# Nanobody substitutions against a YdhG-like protein

The target is a YdhG-like domain-containing protein from Dyadobacter.

Target sequence: MRDIDRYFMEKPEPARSCLVALRHLILSFDPQIREDWQYKMPFYKLGPKRLCYLWTEKKAGTPYLGIVDGYLLDHPLLLAEKRSRMKILLINPAEDLPLETIHEILEKARANLRIQ

Starting nanobody, numbered sequentially along the chain: QVQLQESGGGLVQAGGSLRLSCAASRSISEFYSMNWYRQPPGMQRELVATIINTGSINYADSVKGRFTISRDRARNTVYLQMNSLKPEDTGVYYCNAIRRGSPPGAVDYYWGQGTQVTVSS

In silico complex, binder last:
């Protein structure tokens, strides 16, 4: 079993189903996206460039979508907190996934990669 | 509870065209996205085209300019128009749909049975 598959399988519910949904949404967003296991985290790349990653908050275990070059992207729901480069979208697994917001953020992040 | 049925596959000469259909047993307005995957002989399934509920479309580079995904809400059907077919397009084509799931925080996934496309030289 690959380490990345173990990562998703070992998460407790409700975070597991949420992270699996996010994984699928990212991979189906653009056929050119490739999944990779880096820094013991799932990363999603377009060619050599990292687009985003999936993780959970330390305290509450809340799932989030991390945008690698978040500093280039402003969105009301993207949080920098103490991060200098990355921003995160927190995902409440007790509520419907914000599918349109996730898509909008991924589109903007991809557009920023293509400009560079 | 949701059934997807592909049709329109077959044998075609290189340079030819096929139109695949994916009929859903429920309104396709319920889905966030509908997708076409293909599985070439001896290879893993790969995403070919996707259309989301807002109308945004993305294609694999290998099919851009040759394939067109579209939908007909009145018929609850998604199509893949495949033009200028090449032998490397040979494989089983699968329809896939994603819907907001129950419980909250998840999605439901649905797969069709697949339809064979064979492109001869």
């Amino acid at each position: 079993m690959r380490d990345i598959d173990r990562y998703f399988m070992e998460k407790p519910e409700p975070a597991r189903s949420c992270l699996v949904a996010l994984r699928h949404l990212i991979l189906s967003f653009d056929p050119q996206i490739r999944e990779d296991w880096q820094y013991k985290m799932p990363f999603y790349k377009l060619g050599p460039k990292r687009l985003c990653y999936l993780w959970t908050e330390k305290k509450a275990g809340t799932p989030y979508l991390g945008i690698v070059d978040g500093y280039l992207l402003d969105h009301p729901l993207l949080l920098a907190e103490k991060r200098s480069r990355m921003k995160i979208l927190l995902i409440n697994p007790a509520e419907d996934l914000p599918l349109e917001t996730i898509h909008e953020i991924l589109e903007k992040a991809r557009a920023n990669l293509r400009i560079q | 509870q949701v059934q997807l049925q592909e049709s329109g596959g077959g044998l075609v000469q290189a340079g030819g065209s096929l139109r695949l259909s994916c009929a859903a047993s429920r309104s396709i307005s319920e889905f966030y996205s509908m997708n076409w995957y293909r599985q070439p002989p001896g290879m893993q399934r790969e995403l070919v085209a996707t259309i989301i509920n807002t109308g945004s479309i993305n294609y694999a580079d290998s099919v851009k300019g040759r394939f067109t995904i579209s939908r007909d809400r009145a018929r609850n059907t998604v199509y893949l128009q495949m033009n200028s077919l090449k032998p490397e397009d040979t494989g089983v084509y699968y329809c896939n749909a994603i819907r907001r799931g129950s419980p909250p925080g998840a999605v439901d996934y649905y797969w069709g049975q697949g339809t064979q496309v064979t492109v001869s030289s």

All structures and binding outcomes here are predicted, not measured.

## T54V + S56Y + R100W + A106Y

In the starting binder, S56 hydrogen-bonds to target E107, while R100 lies against target D96 and L99 and forms a salt bridge with E100. T54 and A106 make little contact. Together, the substitutions are predicted to be strongly deleterious. No reliable pose emerges, so lost polar contacts and added bulk are both possible causes.

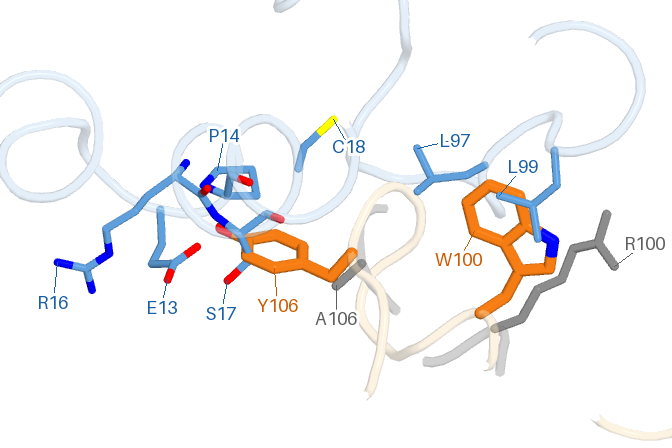
R100W and A106Y overlaid on the earlier pose near target S17, L97 and L99, with old side chains gray, new ones orange and target residues blue. Only one of the repeated predictions is pictured each time, with dashes for its possible hydrogen bonds; some don't hold up in repeat predictions, and the text doesn't count them.

## Y32F

Binder Y32, in CDR1, rests on target L25 and L99. Computed binding goes up sharply, making this variant the running best. F32 keeps those contacts and adds target E100 and H103, while framework A60 and D61 gain contacts with target P31 and Q32. Shedding the hydroxyl probably lets the ring settle into a largely nonpolar site.

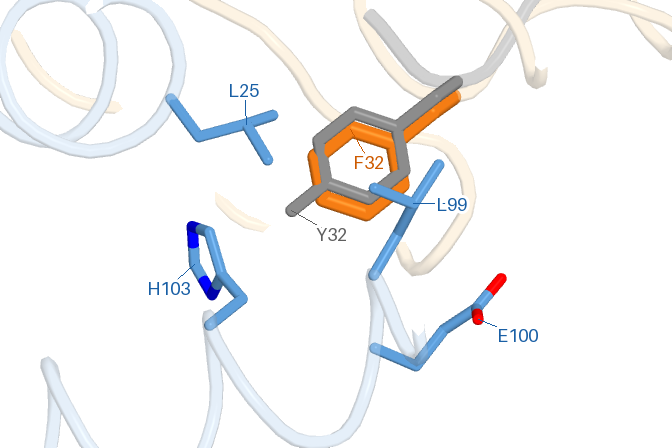
Y32F with target L25, L99, E100 and H103.

## Y59W + I98N + R100N + P104T

Binder Y59 grazes target P31 and Q32, I98 meets H24, and P104 covers A94 and E95. R100 now also bonds to the target's L97 backbone. The variant is far less likely to bind, by the model. It cannot be placed confidently; disturbing several CDR3 contacts at once may be responsible.

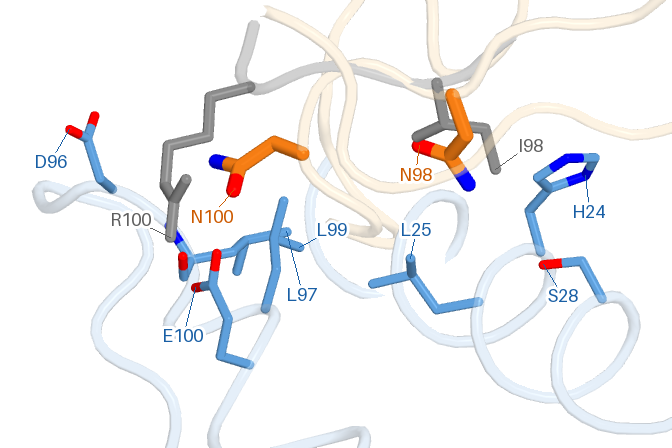
R100N and I98N overlaid on the earlier pose near target H24, D96 and E100.

## Y109L

In the running best, binder Y109 of CDR3 leans on target H24. Leucine is predicted to boost binding greatly and is carried forward. L109 keeps that contact, and the backbone of binder Y59 gains a hydrogen bond to target Q32. A smaller aliphatic side chain may let the whole nanobody seat better.

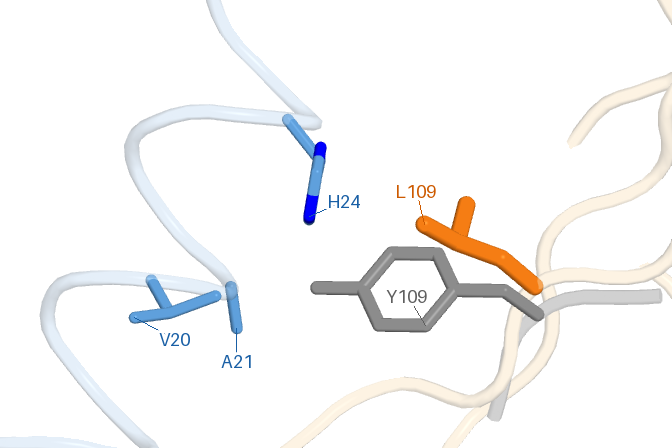
Y109L with target V20, A21 and H24.

## R100S

Binder R100 contacts target D96 and L99, the L97 backbone and the E100 carboxylate. With serine, computed binding goes down. S100 only brushes D96, L97 and L99, and is probably too short to replace arginine's packing and polar bonds.

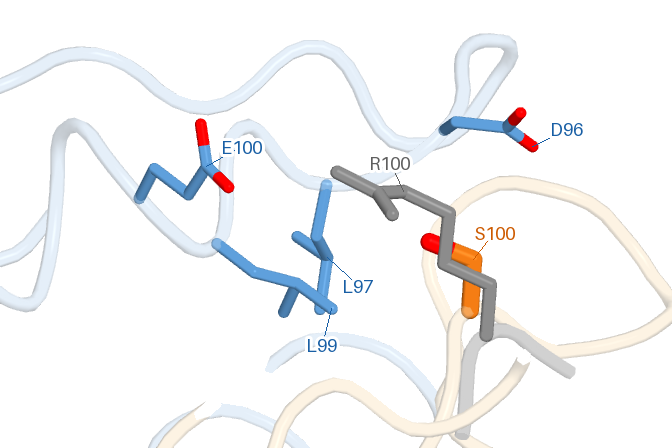
R100S with target D96, L97, L99 and E100.

## I98Y

Binder I98 lies just within reach of target H24, L25 and S28. Tyrosine is predicted to be strongly deleterious. Y98 presses on H24 and hydrogen-bonds to S28, but the bond from binder Y59 to target Q32 disappears. The ring may gain its local contacts by displacing the rest of the binder.

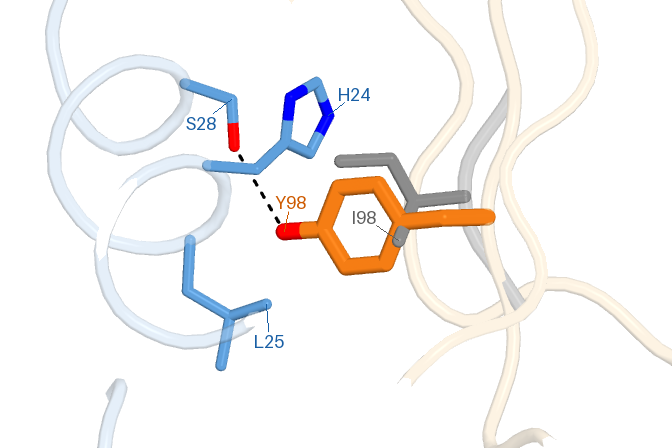
I98Y with target H24, L25 and S28.

## R99E

Binder R99, in CDR3, has no persistent target contact. The charge reversal makes the nanobody much less likely to bind, by the model. Glutamate makes no steady contact either, leaving the result unexplained by contacts. It might alter the loop's shape or be repelled by the target's acidic E95, D96 and E100.

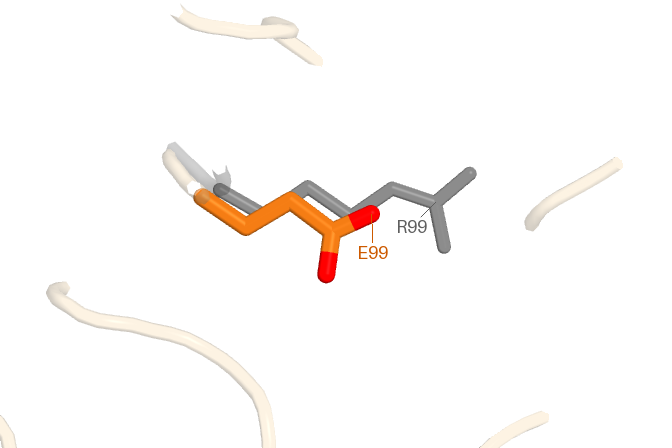
R99E, with no target residue close enough to show.

## G105K

Binder G105 forms a backbone-to-backbone hydrogen bond with target E95. Lysine is predicted to diminish binding. That bond is lost, as are the contacts of binder P104 with E95 and Y59 with target Q32, although binder I98 closes on target H24 and L25. The loop may need a backbone conformation that glycine adopts most easily.

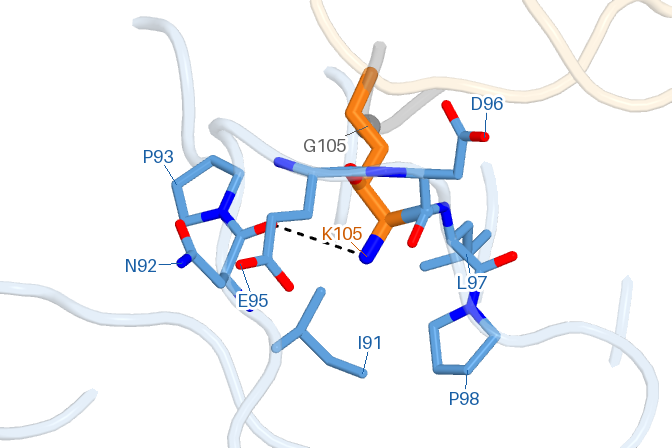
G105K with the target loop around E95, D96 and L97.

## S102R

Binder S102, in CDR3, makes no lasting contact with the target. Arginine is predicted to be neutral, leaving the running best unchanged. R102 also stays clear of the target, suggesting an exposed, tolerant position.

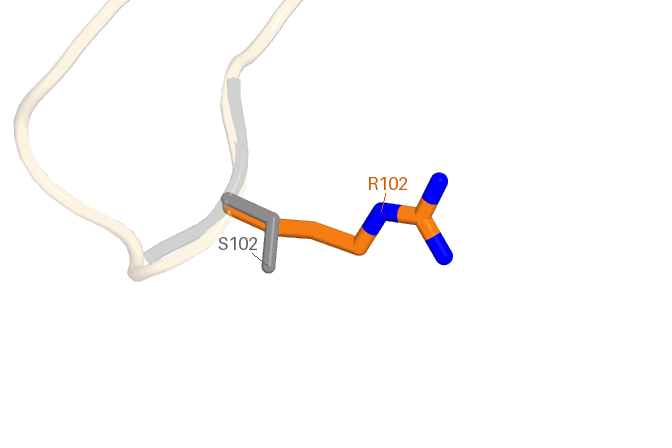
S102R, with no target residue within drawing range.

## F32I + I52V + I98N + L109F

Binder F32 spans target L25, L99, E100 and H103, and I52 also meets H103. Binder L109 contacts target H24, which I98 skims. Computed binding falls steeply, and no dependable pose remains. Reshaping so much nonpolar surface plausibly spoils the fit to the target's helices, though no single substitution can be blamed.

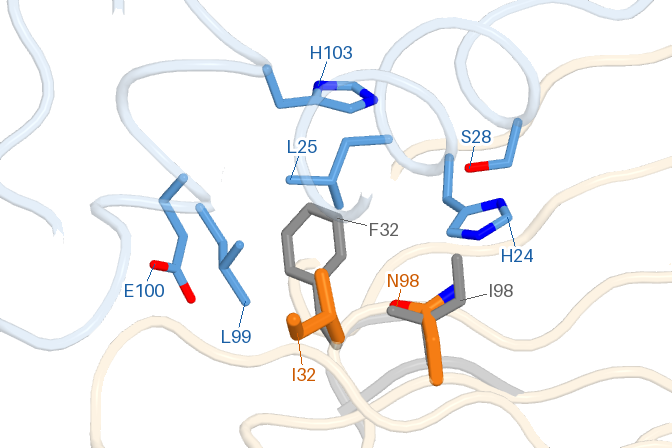
F32I and I98N overlaid on the earlier pose near target H24, L25, L99 and H103.

## N53R + T54S + S56T + R100Q

In the binder's CDR2, N53 hydrogen-bonds to target E100, T54 grazes it, and S56 bonds to E107. Binder R100 bridges to E100 and contacts D96, L97 and L99. The combination is predicted to be neutral and is not retained. R53 now makes the salt bridge with E100, S54 has no steady contact, and T56 trades the E107 bond for packing on target H103. Q100 bonds to target D96 and the L97 backbone. Gains and losses may cancel.

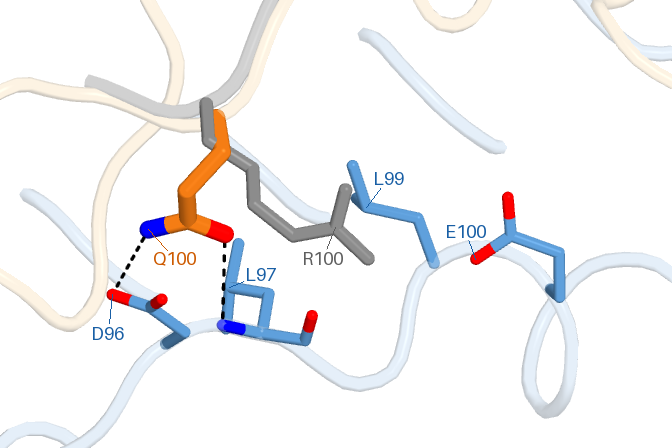
R100Q with target D96, L97, L99 and E100.

## N58L + Y59I + R100T + P104K

Binder N58 hydrogen-bonds to target R110 and the F29 backbone, and Y59 bonds through its backbone to Q32. Binder R100 and P104 engage the target from E95 to E100. These substitutions are predicted to diminish binding severely. The pose becomes uncertain. Leucine cannot make asparagine's side-chain bonds and threonine lacks arginine's reach, so either could contribute.

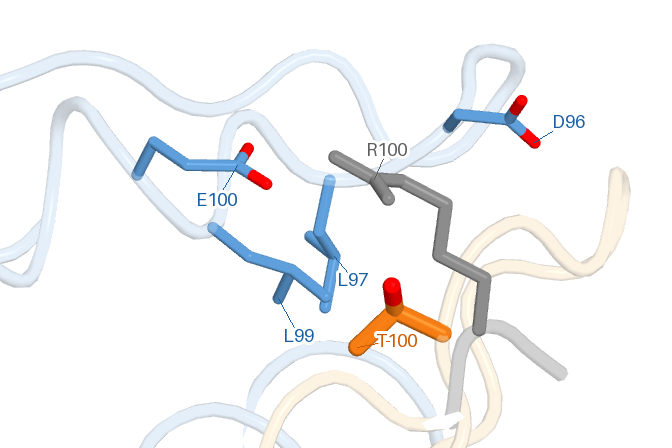
R100T overlaid on the earlier pose near target D96, L97, L99 and E100.

## E30S + R100Q + G101S + S102R

Of these binder residues, only R100 steadily touches the target, at D96, L97, L99 and E100. The variant is more likely to bind, by the model, and becomes the running best with all its substitutions. Q100 gives up the salt bridge but keeps the packing on D96 and L99 and the bond to the L97 backbone. Binder S101 brushes target D96 and P104 now lies against it, while S30 and R102 make no steady contact. Glutamine seems long enough to stand in for arginine where serine was not, but the gain cannot be assigned to one substitution.

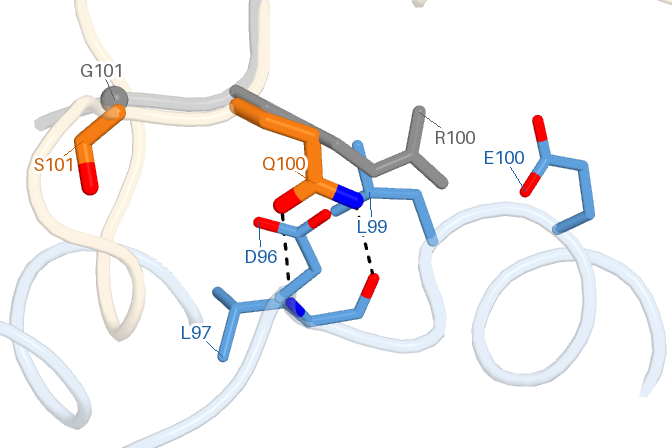
R100Q and G101S with target D96, L97, L99 and E100.

## G105R

Binder G105 still pairs with the backbone of target E95. Arginine is predicted to be deleterious. The bond disappears and R105 merely grazes target S17, while binder P104 loses target A94 and binder A106 loses S17. As with lysine, a long side chain probably rearranges the CDR3 tip.

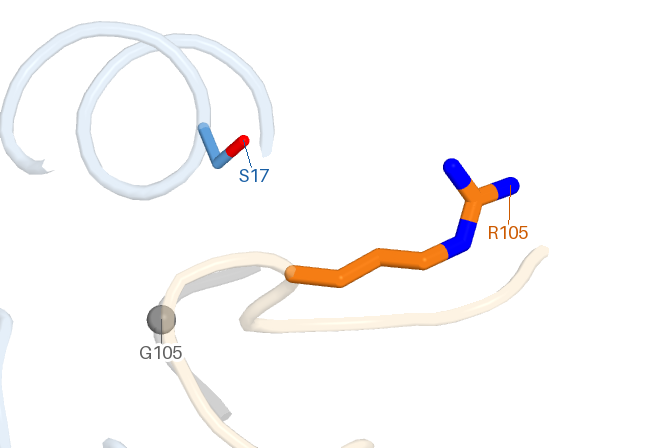
G105R near target S17, with the old binder overlaid on the new pose.

## T50R

Binder T50, in CDR2, makes only glancing contact with target S28 and F29. With arginine, computed binding goes down markedly. R50 bonds to the backbones of both and lies against F29 and H103, but binder N58 loses its bond to target R110, and Y59 its bond to Q32. The larger side chain appears to crowd out established CDR2 interactions.

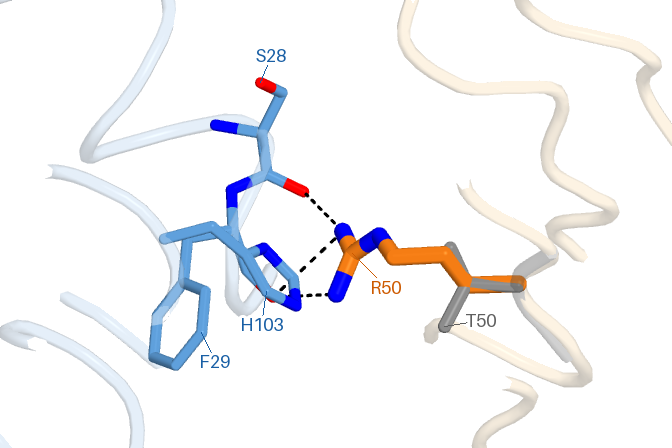
T50R near target S28, F29 and H103, with the old binder overlaid on the new pose.

## F32V + Y59W + I98L + P104E

Binder F32 sits among target L25, L99, E100 and H103, Y59 bonds to Q32, I98 skims L25 and S28, and P104 covers A94, E95 and D96. The variant is far less likely to bind, by the model, and has no trustworthy pose. Losing the aromatic ring and placing glutamate beside acidic target residues are plausible causes, neither tested alone.

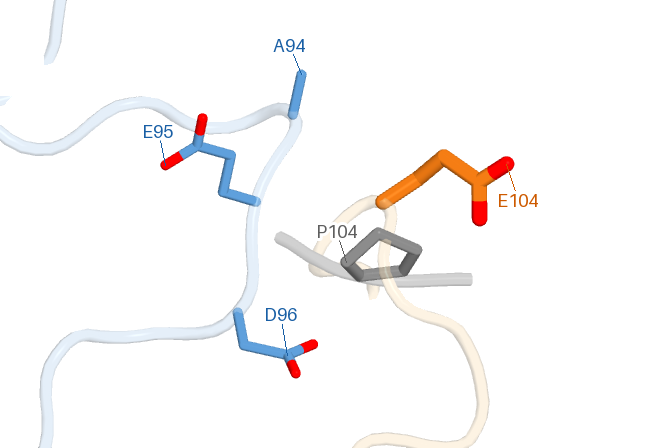
P104E with target A94, E95 and D96.

## The overall best design

The best design carries E30S + Y32F + R100Q + G101S + S102R + Y109L. It has a confidently modelled interface and is predicted to bind far better than the starting nanobody.

Final sequence: QVQLQESGGGLVQAGGSLRLSCAASRSISSFFSMNWYRQPPGMQRELVATIINTGSINYADSVKGRFTISRDRARNTVYLQMNSLKPEDTGVYYCNAIRQSRPPGAVDLYWGQGTQVTVSS

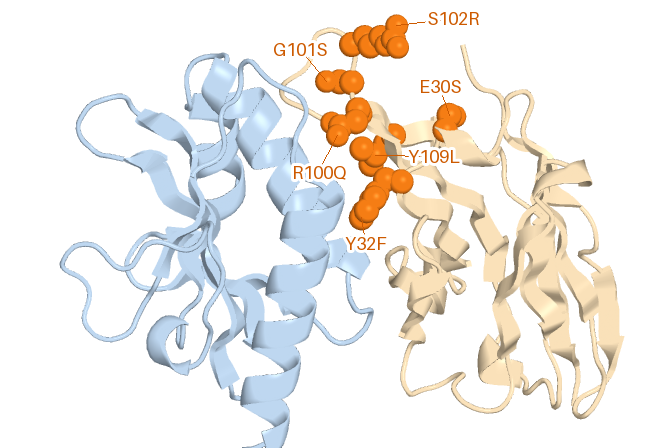
The final complex, with the target pale blue, the binder pale orange and side chains that differ from the start as orange spheres.

## What the target wants from a binder

On the target's helices, the predictions favor well-fitted nonpolar side chains: phenylalanine at binder position 32 against target L25, L99 and H103, and leucine at 109 against H24. Both outperform tyrosine in the model. Binder I52 and V107 supply further packing on target H103 and A21.

Along the target's loop from A94 to L97, they favor a long polar side chain at binder position 100, glutamine or arginine, that reaches the L97 backbone, and glycine at 105 to pair with E95. Binder P104 covers this loop, while position 102 tolerates arginine. In CDR2, the best design retains hydrogen bonds from N53 to target E100, S56 to E107, N58 to F29 and R110, and the Y59 backbone to Q32, with framework L47, A60 and D61 lying against the target around P31.

The predictions disfavor serine at binder position 100, glutamate at 99, lysine or arginine at 105, and added bulk such as arginine at 50 or tyrosine at 98, where new local contacts come with the loss of hydrogen bonds elsewhere.